User: The target is eukaryotic translation initiation factor 1 from Dictyostelia.

Target sequence: MSSIQNLNSADPFAEDSNLGGDSGISYVHIRIFQRSGRKAVTTVEGLPPKIDLKKILKHLKKSLNCNGNIVEEENLGMIIKLQGDKRKEIALFLIEEKISQKPSIKIHGF

Starting minibinder: SPAAAVAEANAIFDEGAKEVKANEGDKPAQIRIIEKYIAKLEKVKEKGNRDYAEILKDMLRDELKKVRS

Predicted structure:
């Protein structure tokens, strides 16, 4: 599939350039951070701007029975932070609530 | 039922993680185990919640890269 790069266009590098506007694809990034103190933290960044982050946080804290908060990070904007490794649970939530689809979700390890 | 497919995918992933941990220090065994559970998740993908199963597979693929490095 992706090995066929000479489509019906004269732009052989369009799929990895700015031709379609790389800013037109908005990815949700789910990351895990674990310090030597053994407490993992899962972060979620890049949620669509129309989404009410406080409502999402409240739901996740209740459904996952964990602590969490919203922080503003330089260059990343508003980020949801949850206690523990919640990567699978957050991805499932985003898919089931139709907040993001799999092609728009990226899960990062340590 | 979509919920049943999610539960099966989680069970497969968790069983794979447990088996990989039980074989710590044995990279060839860990590789075989991870590849086995990726294949199991591929079959569950056809039962429902395709996107979630694919995400779990991607997590296992990342682990496979780490073991092979």

Reply: All structures and binding effects discussed here are computed predictions, not measurements.

User: What do Tyr52Gln and Glu63Gln do to the starting binder?

Reply: Predicted binding is much weaker. Both positions lie on the binder's third helix, where Tyr52 rests against target Lys88 and Leu92 and Glu63 has no steady partner. With two glutamines, no reliable binding pose emerges. The lost aromatic ring is the likelier cause, though this design cannot separate the mutations.

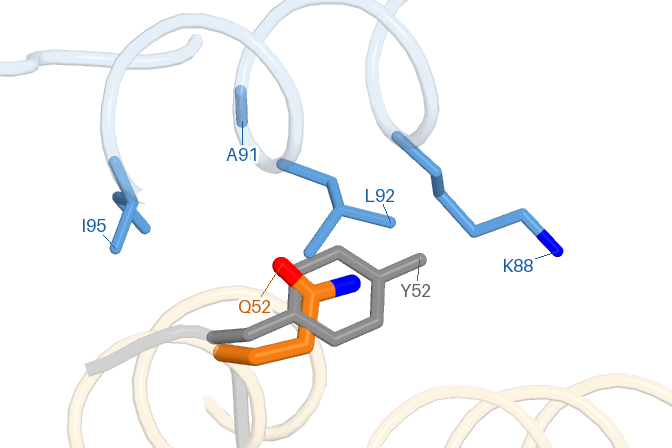
Tyr52Gln laid onto the parent's pose, with the old side chain gray, the new one orange, and target Lys88, Ala91, Leu92 and Ile95 blue. Throughout, dashed lines are the polar contacts of just the one model drawn; the description keeps to bonds found in a majority of the models.

User: What about Tyr52Val with Leu56Ala?

Reply: This design is expected to be a far weaker binder. Leu56 sits one helical turn from Tyr52, and both touch target Lys88. The smaller replacements probably leave the lysine's long hydrocarbon stem less covered, and the binder has no dependable placement.

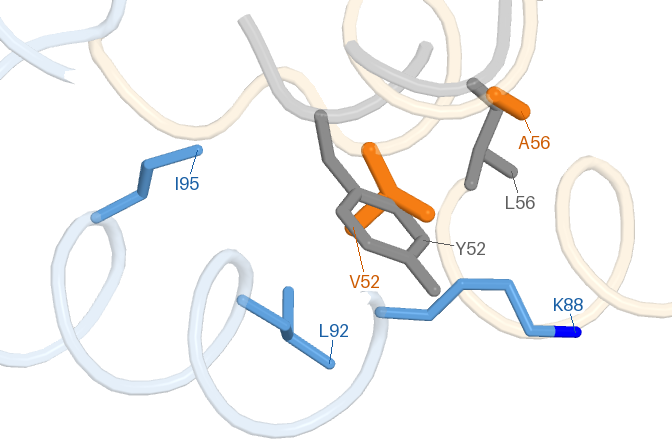
Tyr52Val and Leu56Ala on the parent's pose, with target Lys88, Leu92 and Ile95.

User: How does Leu56Tyr fare?

Reply: It makes a much poorer predicted binder. The leucine's contact with target Lys88 gives way to an uncertain pose. A rigid, hydroxyl-tipped ring may simply not fit the space that leucine fills.

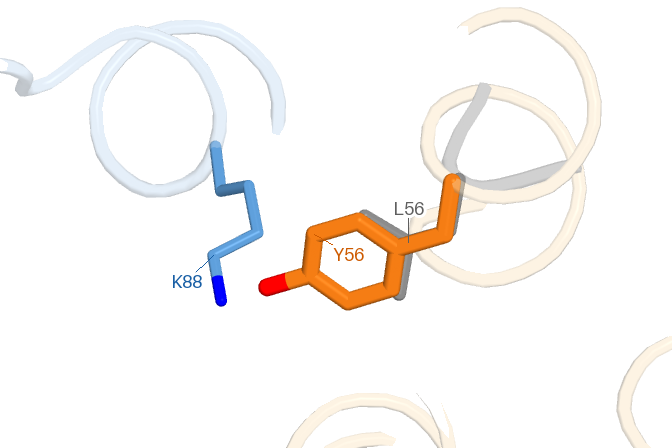
Leu56Tyr overlaid on the parent's pose beside target Lys88.

User: And Tyr52Gln by itself?

Reply: Predicted binding is far weaker, so this mutation is damaging even without Glu63Gln. No convincing pose remains. Glutamine is polar and flexible, and probably cannot replace the broad surface that tyrosine lays against target Lys88 and Leu92.

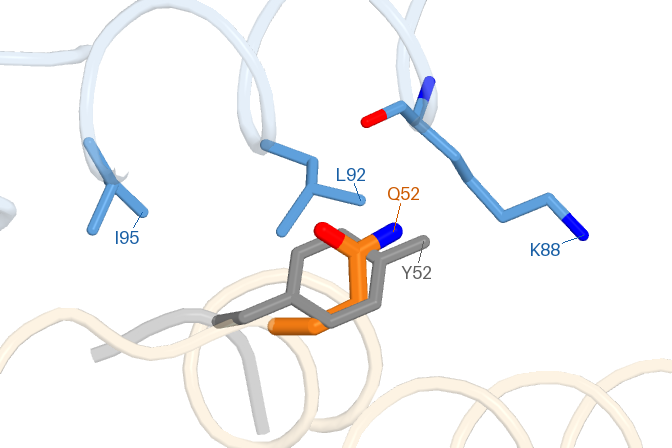
Tyr52Gln on the parent's pose, with target Lys88, Leu92 and Ile95.

User: What happens with Val6Trp?

Reply: The design is expected to be a weaker binder. Val6, on the binder's first helix, meets target Leu92 in a hydrophobic contact. Tryptophan is also hydrophobic but much bulkier, so crowding is plausible, although its pose is too uncertain to show this.

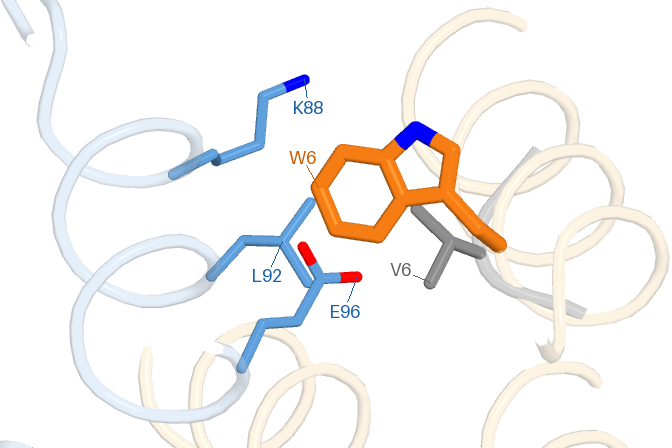
Val6Trp laid onto the parent's pose near target Lys88, Leu92 and Glu96.

User: What does Asp51Leu do?

Reply: It gives a far poorer predicted binder. Asp51, on the third helix, lies against target Ile95 and Lys102, whereas the leucine variant finds no settled position. Leucine might seem to suit Ile95, but it removes a negative charge near the lysine, which may matter more.

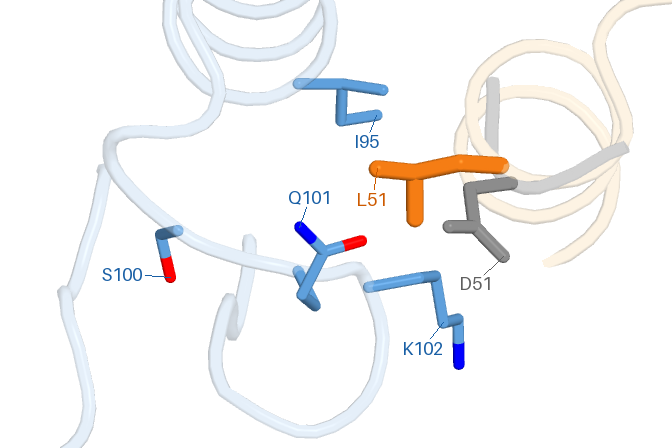
Asp51Leu on the parent's pose, with target Ile95, Ser100, Gln101 and Lys102.

User: How about Asp14Tyr together with Leu56Asp?

Reply: Predicted binding is much weaker. In the parent, Asp14 on the first helix forms a salt bridge with target Lys88, while Leu56 packs against that same lysine. The design removes both the original charge partner and a nonpolar neighbor, and cannot be placed reliably. Either loss could be responsible.

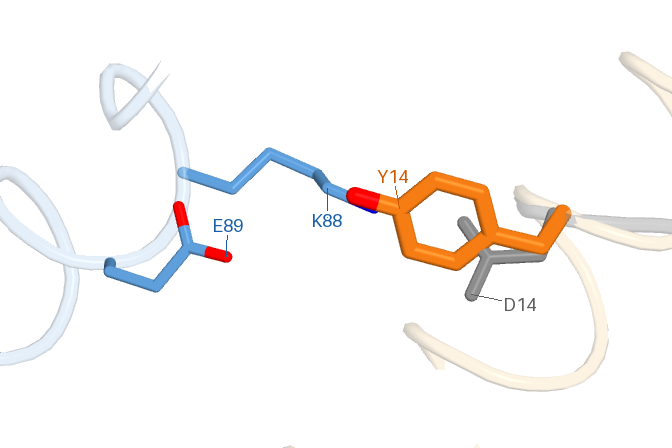
Asp14Tyr overlaid on the parent's pose near target Lys88 and Glu89.

User: And Asp51Lys with Glu54Thr?

Reply: This is a much poorer predicted binder. Both acidic residues on the third helix contact target Lys102, and without them the pose is uncertain. Removing two negative charges and adding a positive one plausibly turns attraction into repulsion, consistent with the Asp51Leu result.

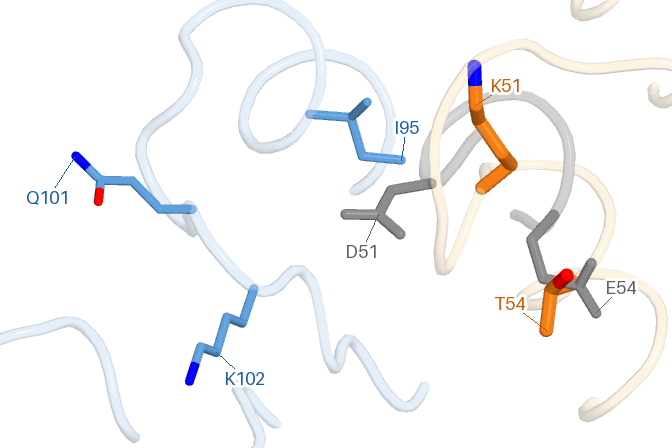
Asp51Lys and Glu54Thr with target Ile95, Gln101 and Lys102.

User: What comes of Gly16Ala with Ile34Leu?

Reply: Predicted binding is much stronger, and this design replaces the starting binder as the parent. Neither Gly16 on the first helix nor Ile34 on the second has a steady target contact, and their replacements only graze target Phe110. Around them, however, binder Phe13, Ala17 and Val20 gain packing against that ring. Meanwhile, binder Ile55 loses its contact with target Lys102, and binder Met59 its contact with target Lys88.

Alanine favors a helix more than glycine does, and leucine may adjust how the helices fit together, so the pair perhaps shapes a hydrophobic seat for Phe110. Neither mutation can be credited alone.

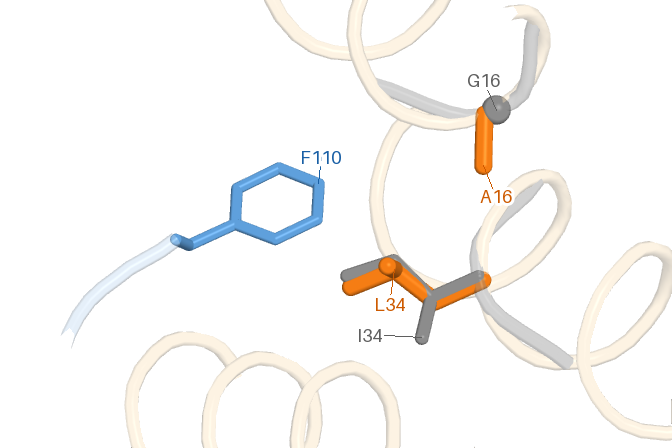
Gly16Ala and Ile34Leu near target Phe110, with the old binder laid onto the new pose.

User: On this parent, what do Gly48Asp and Ile55Asp do?

Reply: The result is expected to be a far weaker binder. Gly48 sits in a loop without a steady target contact, but Ile55 on the third helix nestles among target Ile95, Ile105 and Ile107. The variant has no trustworthy pose. Burying a charge among three isoleucines is probably costly, though losing the loop's glycine may contribute.

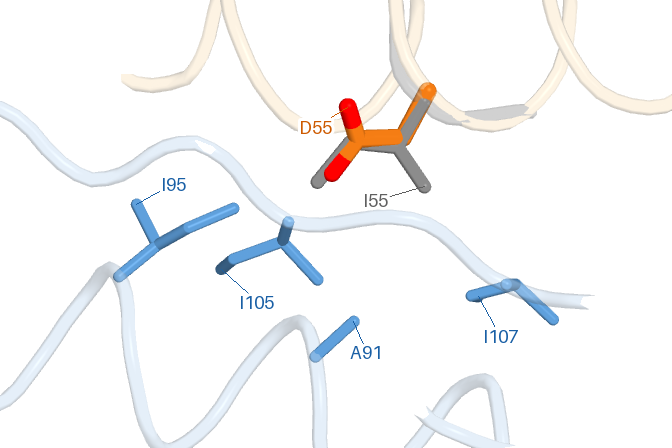
Ile55Asp on the parent's pose, with target Ala91, Ile95, Ile105 and Ile107.

User: What about Ile55Glu with Leu56His?

Reply: Predicted binding is far weaker. Ile55 and Leu56 normally cover the target's isoleucine cluster and Lys88, respectively. The variant adopts a different pose, with Glu55 brushing target Phe33 and Arg35 and His56 resting on Phe33. This suggests that the polar pair suits the original site poorly and that the new contacts do not compensate.

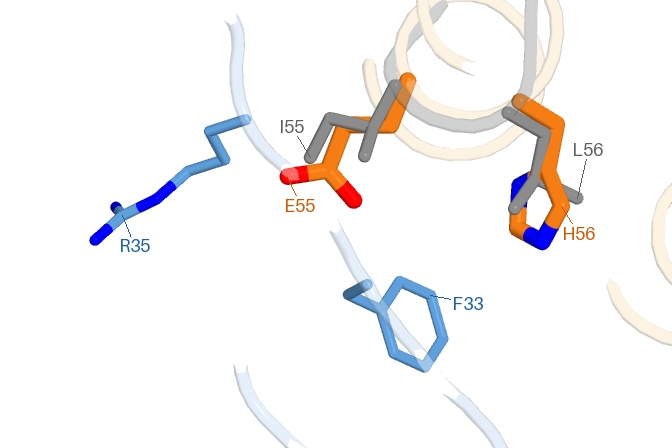
Ile55Glu and Leu56His near target Phe33 and Arg35, with the old binder laid onto the new pose.

User: How does Lys57Met fare?

Reply: It is a better predicted binder and becomes the parent, keeping Gly16Ala and Ile34Leu. Position 57 is on the third helix, and neither lysine nor methionine steadily touches the target, so the contacts do not explain the gain.

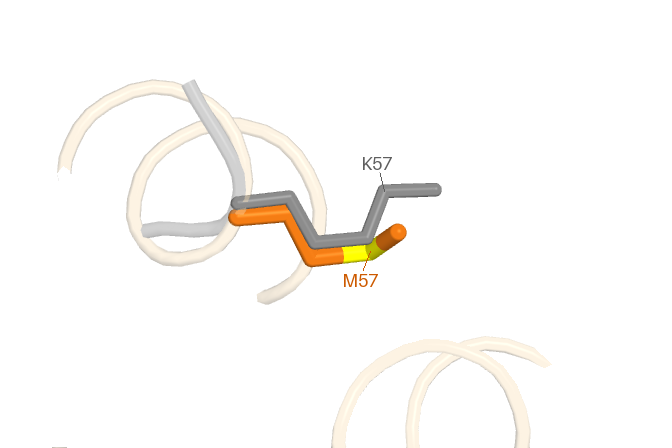
Lys57Met, with no target residue close enough to be drawn.

User: What does Val6Met do to that parent?

Reply: Predicted binding is much weaker. Methionine still touches target Leu92, as valine does, so no lost contact accounts for it. Taken with Val6Trp, the result suggests that valine's compact, branched shape matters here and that hydrophobicity alone is not enough.

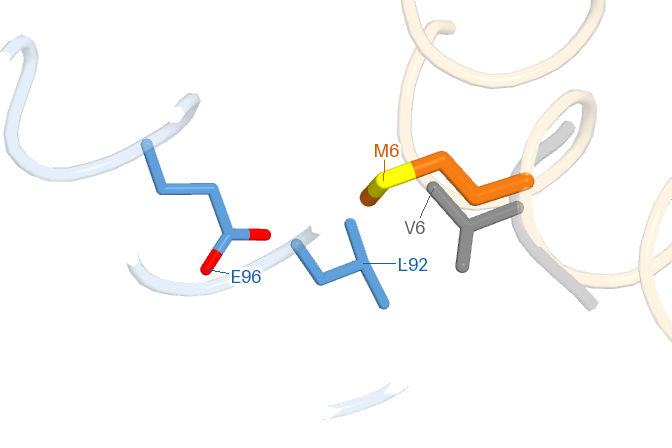
Val6Met with target Leu92 and Glu96.

User: And Tyr52Arg with Glu63Asp?

Reply: That pair makes a far poorer predicted binder. In this parent, Tyr52 spans target Lys88, Leu92 and Ile95, and Glu63 lies against target Phe110. The variant has no clear pose. Arginine would bring a positive charge near Lys88, and the shorter aspartate may not reach Phe110, but their separate effects are unknown.

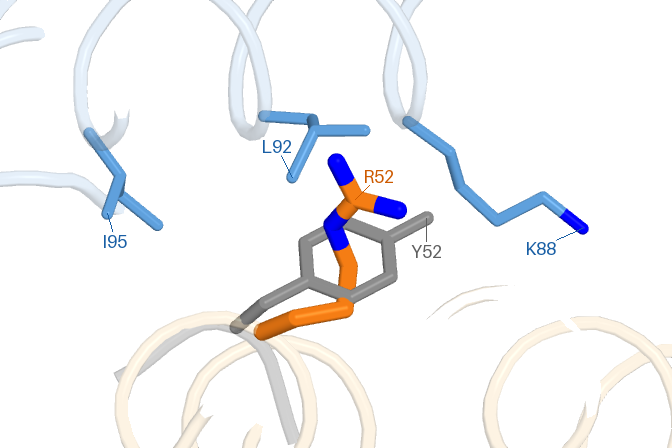
Tyr52Arg on the parent's pose, with target Lys88, Leu92 and Ile95.

User: What happens with Val6Ala and Asp62Thr?

Reply: The design is expected to be a much weaker binder. Ala6 keeps valine's contact with target Leu92, but on the third helix Asp62's salt bridge to target Lys106 disappears, and threonine finds no steady partner. The pose shifts, with binder Tyr52 trading target Lys88 for Ala91. The lost charge pair, the smaller side chain at position 6, or both could be the cause.

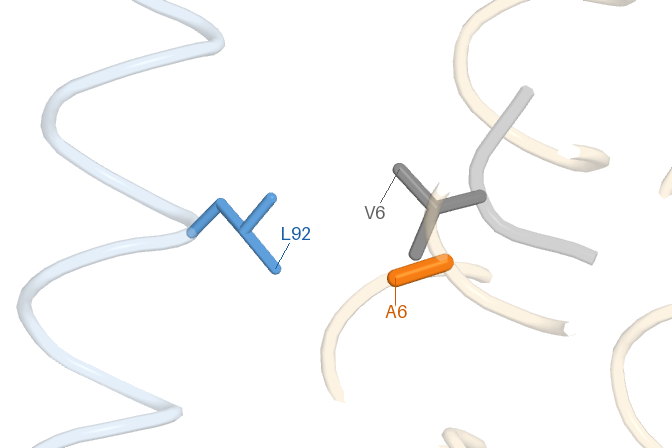
Val6Ala beside target Leu92.

User: How about Tyr52Gln with Leu56Ala?

Reply: Predicted binding is far weaker than the parent's. Tyr52's packing against target Lys88, Leu92 and Ile95, and Leu56's against Lys88, give way to an unreliable pose. Tyr52Gln alone is very damaging in the starting binder, so this says little about Leu56Ala itself.

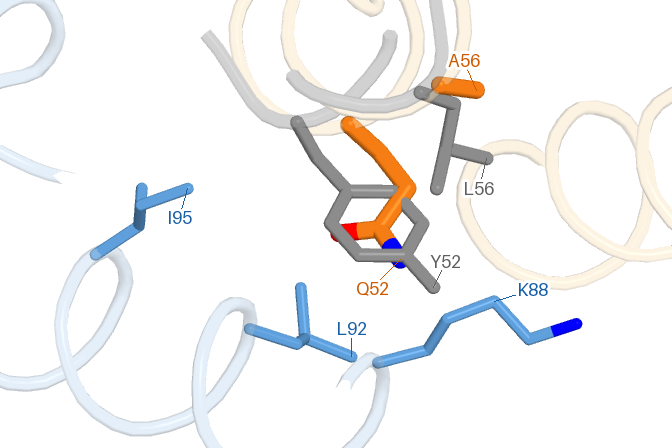
Tyr52Gln and Leu56Ala on the parent's pose, with target Lys88, Leu92 and Ile95.

User: Which design ranks best overall?

Reply: The one carrying Gly16Ala, Ile34Leu and Lys57Met. It is expected to be a much stronger binder than the starting design, and its interface is modelled with confidence.

Its sequence: SPAAAVAEANAIFDEAAKEVKANEGDKPAQIRILEKYIAKLEKVKEKGNRDYAEILMDMLRDELKKVRS

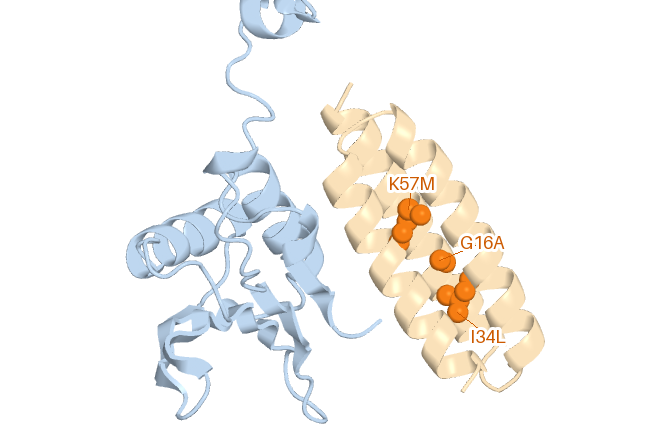
The whole final complex, with the target pale blue, the binder pale orange and the side chains that differ from the start as orange spheres.

User: What does this target want from a binder?

Reply: The predictions favor a hydrophobic center bordered by acidic residues. On the binder's third helix, they favor aromatic Tyr52 against target Lys88, Leu92 and Ile95, aliphatic Ile55 among target Ile95, Ile105 and Ile107, and Leu56 beside target Lys88. Binder Met59 also covers target Ile107, and compact Val6 on the first helix suits target Leu92.

A second patch surrounds target Phe110 with binder Phe13, Ala17, Val20, Leu60 and Glu63. The best design supports it with the Ala16 and Leu34 pair and also carries Met57, so positions with little or no direct contact deserve attention.

At the edges, the predictions favor acids facing the target's lysines: Asp14 at Lys88, Asp51 and Glu54 at Lys102, and Asp62 at Lys106, although only Asp51 is tested alone. They disfavor removing those acids, putting long or bulky side chains at binder position 6, giving up the ring at 52, or placing tyrosine at 56. Designs with paired mutations also argue against a negative charge at 55 and against small or polar residues at 56.